Scientist: The target is a MerR family transcriptional regulator from Ideonella: MSRHITTFEAWLSLDEFCRVGALSPDWVRSRLSTGLLQAVAGEAAECFDAAMLQRACRMAALERDFDAVPELAALVADLETEISRLRARLQHLGWEDASETDAQ

The starting antibody Fv, numbered sequentially along each chain, is: VH: QVQLVQSGAEVKETGESLNISCKVSGNSSTSYLISWVRQMPGNGLEWMGRISPDGSGTNYRPSFQGHVTISADKSTSTAYLQWRSLKASDTAMYYCARPQSYSVDGKVYSGTLYIWGQGTMVTVSS VL: EIVMTQSPLTLPVTPGAPASISCRSSQSLQFSENVYLLDWYLQKPGQSPQLLIYLADFRASGVPDRFSGSGSGTDFTLKISRVEAEDVGVYYCMQRLKPPDFGQGTRLEIK

All structures and binding outcomes here are computed, not measured.

What does heavy-chain Y109S do?

Colleague: It is expected to enhance affinity, so it is carried forward. Neither tyrosine nor serine makes a lasting target contact from this CDR-H3 position, so the contacts don't explain the gain.

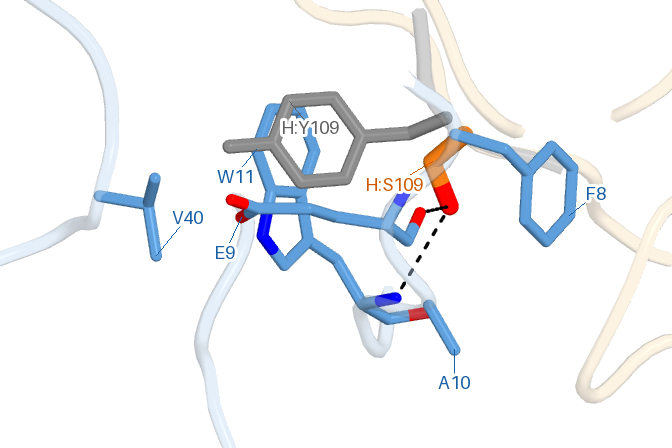
Heavy-chain Y109S near target F8, E9, A10 and W11, with the old side chain gray, the new one orange and target residues blue. Only one of the repeated predictions is pictured each time, with dashes for its possible hydrogen bonds; some don't hold up in repeat predictions, and the text doesn't count them.

Scientist: What about heavy-chain S110V with light-chain L37M?

Colleague: Predicted affinity rises, and both join the incumbent. Heavy-chain 110 has no stable contact either way. In CDR-L1, leucine only grazed target A10 and L12, whereas methionine rests against A10, perhaps because it is longer and more flexible. Heavy-chain T58 gains a backbone hydrogen bond to target T6, while heavy-chain R50 leaves target F8. Neither mutation can be credited alone.

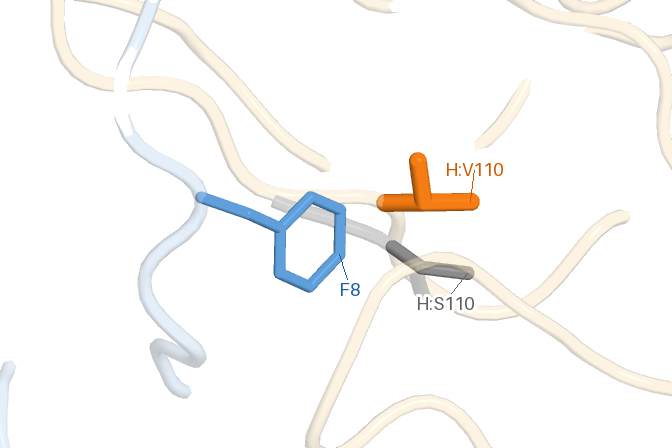
Heavy-chain S110V with target F8.

Scientist: And heavy-chain G57N/N59S with light-chain F31L/P99F?

Colleague: The predicted effect is negative, so the incumbent stays. Light-chain F31 in CDR-L1 lay against target A10, W11, L12, D49 and A50; leucine keeps only L12 and A50. In CDR-H2, S59 gives up asparagine's contact with target F8, and N57 makes only glancing contacts. Light-chain 99 meets F8 with either side chain. Poorer coverage of these largely nonpolar surfaces may be the cost, though the pose also shifts.

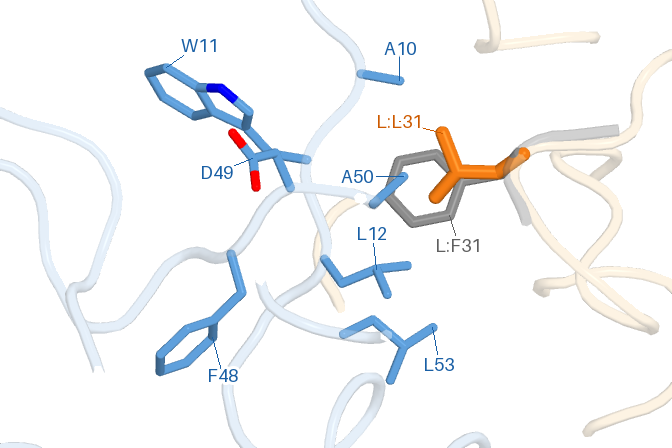
Light-chain F31L with target A10, W11, L12, D49 and A50.

Scientist: How does heavy-chain S31N fare?

Colleague: Predicted affinity is essentially unchanged, and serine stays. Asparagine reaches target A44 from CDR-H1, where serine had no lasting contact, but touching that small loop residue apparently adds little.

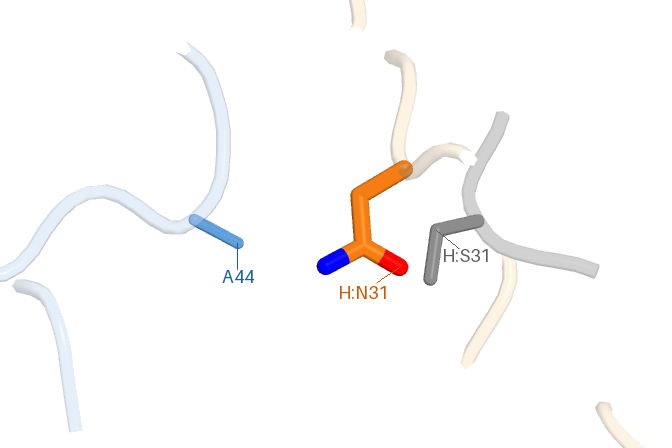
Heavy-chain S31N with target A44.

Scientist: What happens with light-chain F31D/Y54D?

Colleague: Predicted affinity falls sharply, and the pair is dropped. The variant cannot be placed reliably on the target, so only the old contacts offer clues. F31 covered the patch around target W11 and L12, while framework Y54 lay against target E16 and hydrogen-bonded to R19. Aspartates would plausibly put charge against a greasy surface and beside an acidic residue.

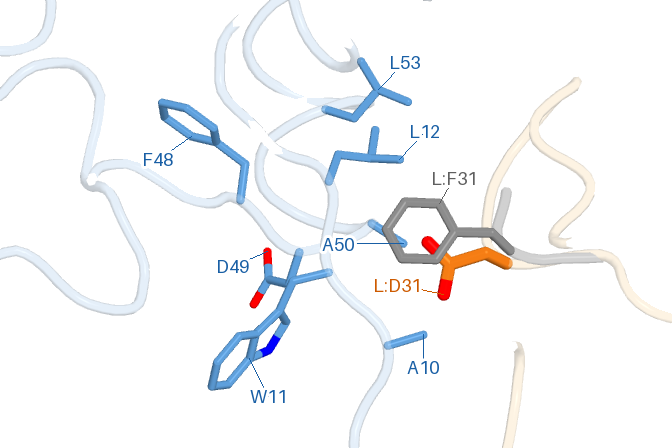
Light-chain F31D laid onto the earlier design's pose, with target A10, W11, L12, D49 and A50.

Scientist: And heavy-chain T58D with light-chain L97D?

Colleague: That pair is expected to reduce affinity and is not kept. In CDR-H2, position 58 loses its backbone hydrogen bond to target T6 and merely brushes H4 and T6. In CDR-L3, leucine skimmed target F8 and A10, while aspartate sits closer against A10. The lost bond or a carboxylate on a nonpolar surface could be responsible.

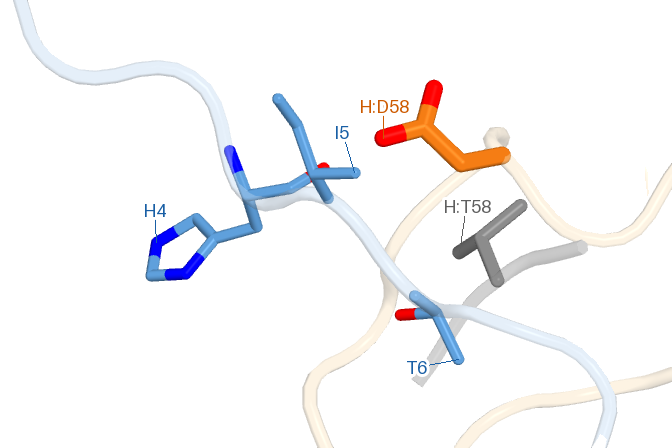
Heavy-chain T58D with target H4, I5 and T6.

Scientist: What of heavy-chain N59Y/S109T with light-chain R96L/L97F?

Colleague: The predicted effect is strongly negative, with no dependable binding arrangement, so the incumbent stands. Heavy-chain N59 had contacted target F8, and light-chain R96 in CDR-L3 formed a salt bridge with target E16, which leucine cannot do. The other two positions had little or no contact. Losing the charge pair is a plausible cause, but this variant doesn't isolate it.

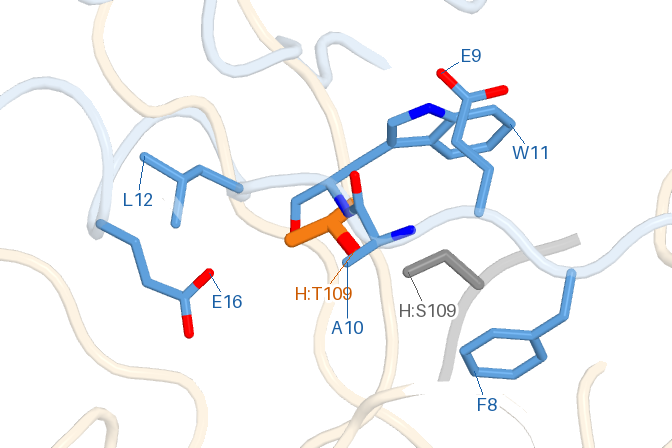
Heavy-chain S109T laid onto the earlier design's pose, with target F8, A10, W11 and E16.

Scientist: What comes of heavy-chain T58I/Y102E/V108G with light-chain F58Y?

Colleague: Predicted affinity rises, making this the incumbent. Heavy-chain I58 lies against target H4 and forms backbone-to-backbone hydrogen bonds with H4 and T6, where threonine bonded only to T6. In CDR-H3, position 102 stays out of steady contact, while G108 now grazes target D15 and R19. Light-chain Y58 in CDR-L2 covers target R19 and V20, as phenylalanine did.

The pose shifts too. Heavy-chain S31 pairs with the backbone of target A45, heavy-chain Y32 meets W11 and A45, and light-chain M37 leaves A10. Heavy-chain S109 now hydrogen-bonds to target S13 and D15. Glycine's flexibility may help that loop settle, but the credit belongs to the set.

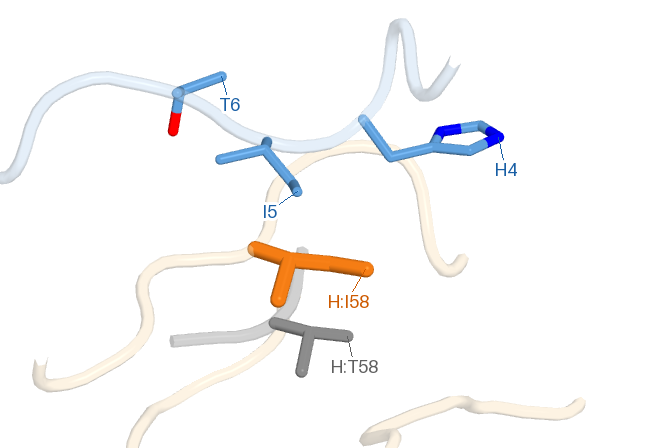
Heavy-chain T58I with target H4, I5 and T6.

Scientist: How about heavy-chain S31T/G55S/N59R with light-chain F31Y?

Colleague: This is expected to reduce affinity greatly, and none is kept. Heavy-chain N59 hydrogen-bonded to target T6 and lay against F8; the longer arginine only skims them. Heavy-chain T31 trades the A45 backbone bond for contact with A44, S55 loses glycine's faint touch on H4, and Y32 leaves W11, A45 and C47. Light-chain Y31 gains a hydrogen bond to the target A10 backbone but loses W11 and D49, apparently too little compensation.

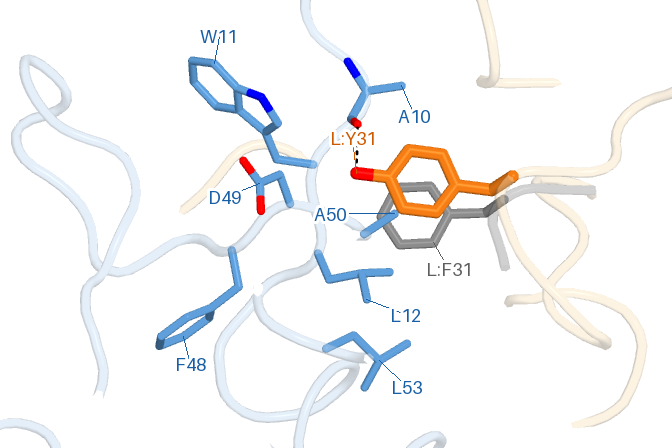
Light-chain F31Y with target A10, W11, L12, D49 and A50.

Scientist: And heavy-chain I58T/K107G/S109T with light-chain Y58F?

Colleague: The predicted effect is about neutral, so the incumbent remains. Heavy-chain T58 loses the backbone pairing with target H4 and T6, and T109 exchanges serine's bonds to S13 and D15 for contact with E16. Heavy-chain 107 stays peripheral, and light-chain 58 still covers R19 and V20. Meanwhile, the backbone of heavy-chain G108 bonds to S13 and D15, and that of G106 to R19, which may offset the losses.

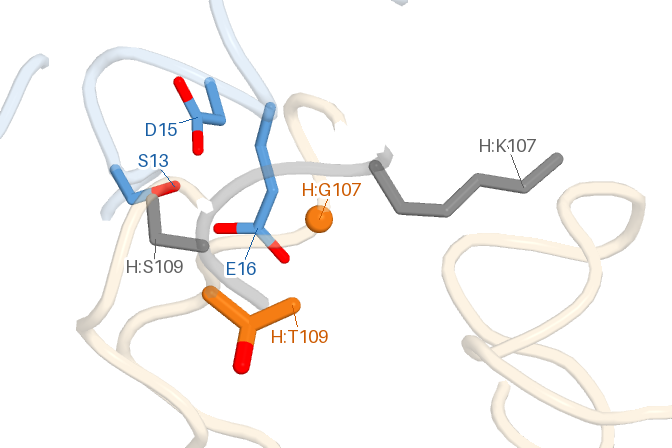
Heavy-chain S109T/K107G, with the old binder laid onto the new pose, beside target S13, D15 and E16.

Scientist: What does heavy-chain G111N with light-chain Y58K do?

Colleague: Predicted affinity holds about level, and neither is adopted. In CDR-H3, asparagine keeps glycine's backbone bond to target E16, adds a bond to the W11 backbone and touches S13. Lysine retains target R19 but loses V20, and heavy-chain Y32 and P99 leave W11. Gains and losses may cancel.

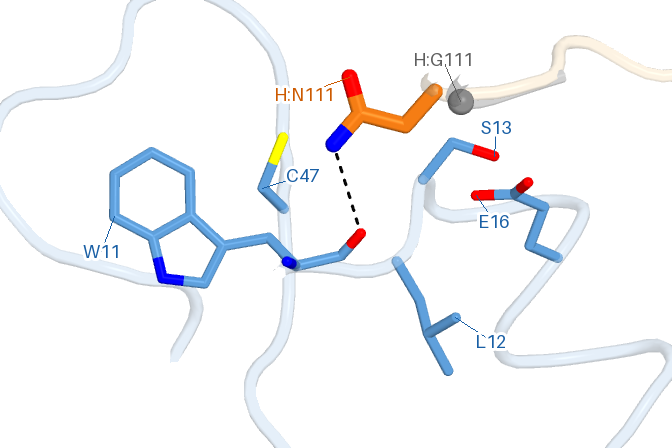
Heavy-chain G111N with target W11, S13 and E16.

Scientist: What about heavy-chain Y32K?

Colleague: It is expected to leave affinity much the same, so tyrosine stays. The CDR-H1 ring touched target W11, A45 and C47, while lysine keeps only A45. Heavy-chain L33 takes up contact with W11, which may explain why the ring is dispensable.

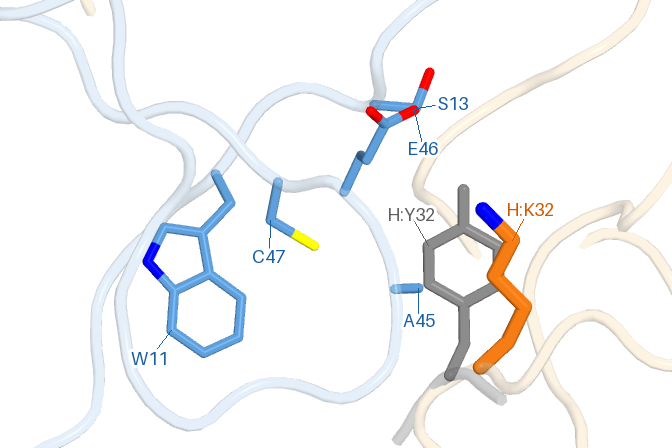
Heavy-chain Y32K with target W11, A45 and C47.

Scientist: And heavy-chain G111K?

Colleague: Predicted affinity hardly moves, and glycine stays. The backbone bond to target E16 goes, and lysine only brushes D15, forming no salt bridge despite the nearby acids. New contacts from heavy-chain L33 to target W11 and heavy-chain V110 to D15 may compensate.

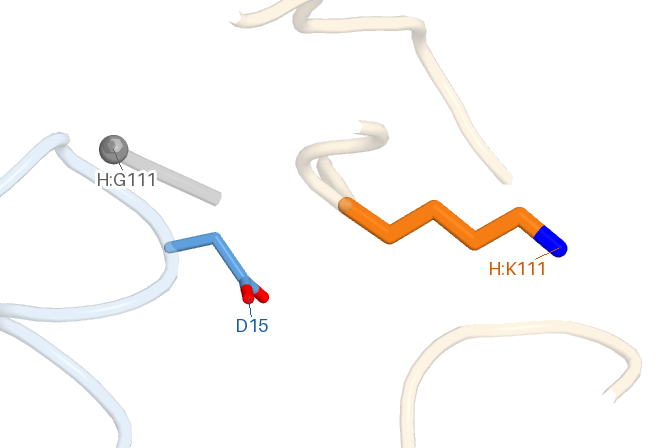
Heavy-chain G111K, with the old binder laid onto the new pose, beside target D15.

Scientist: What does light-chain R96Y do?

Colleague: Predicted affinity falls steeply, so arginine stays. The salt bridge to target E16 disappears, and tyrosine only grazes F8 and A10. Heavy-chain S31 and Y32 also lose contacts. This lone mutation suggests that the charge pair anchors the interface, consistent with the earlier variant containing R96L.

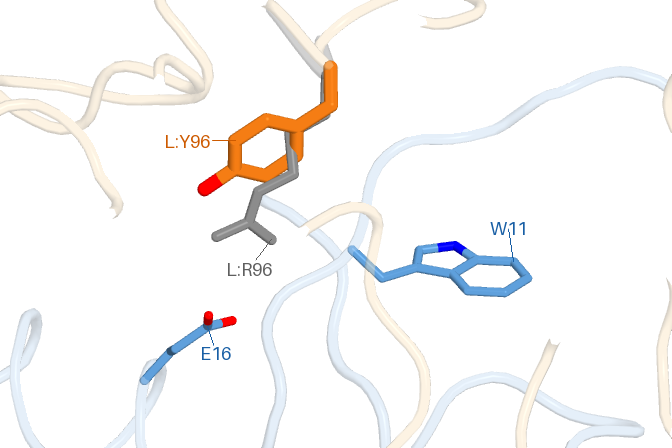
Light-chain R96Y with target W11 and E16.

Scientist: Which design is best overall?

Colleague: The one carrying heavy-chain T58I/Y102E/V108G/Y109S/S110V and light-chain L37M/F58Y, with predicted affinity far above the start: VH: QVQLVQSGAEVKETGESLNISCKVSGNSSTSYLISWVRQMPGNGLEWMGRISPDGSGINYRPSFQGHVTISADKSTSTAYLQWRSLKASDTAMYYCARPQSESVDGKGSVGTLYIWGQGTMVTVSS VL: EIVMTQSPLTLPVTPGAPASISCRSSQSLQFSENVYMLDWYLQKPGQSPQLLIYLADYRASGVPDRFSGSGSGTDFTLKISRVEAEDVGVYYCMQRLKPPDFGQGTRLEIK

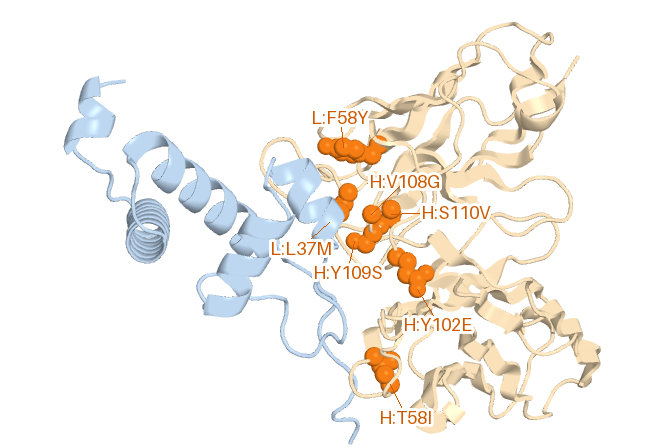
The final complex, with the target pale blue, the binder pale orange and side chains that differ from the start as orange spheres.

Scientist: So what does this target want from a binder?

Colleague: Most clearly, the predictions favor arginine at light-chain 96, paired with target E16. They also favor phenylalanine at light-chain 31 over the W11 and L12 patch, tyrosine at light-chain 54 beside E16 and R19, and asparagine at heavy-chain 59 against T6 and F8, although those positions changed only alongside others.

Small CDR-H3 residues around heavy-chain 108 and 109 suit hydrogen bonding to target S13 and D15. Heavy-chain 58 can pair with the target backbone at H4 and T6, and accepts isoleucine or threonine. Heavy-chain 32 and 111 and light-chain 58 tolerate some variation.

The predictions argue against removing the salt bridge and, more tentatively, against placing aspartate on nonpolar patches or beside E16, or replacing the residues that cover target F8 and W11 from heavy-chain 59 and light-chain 31.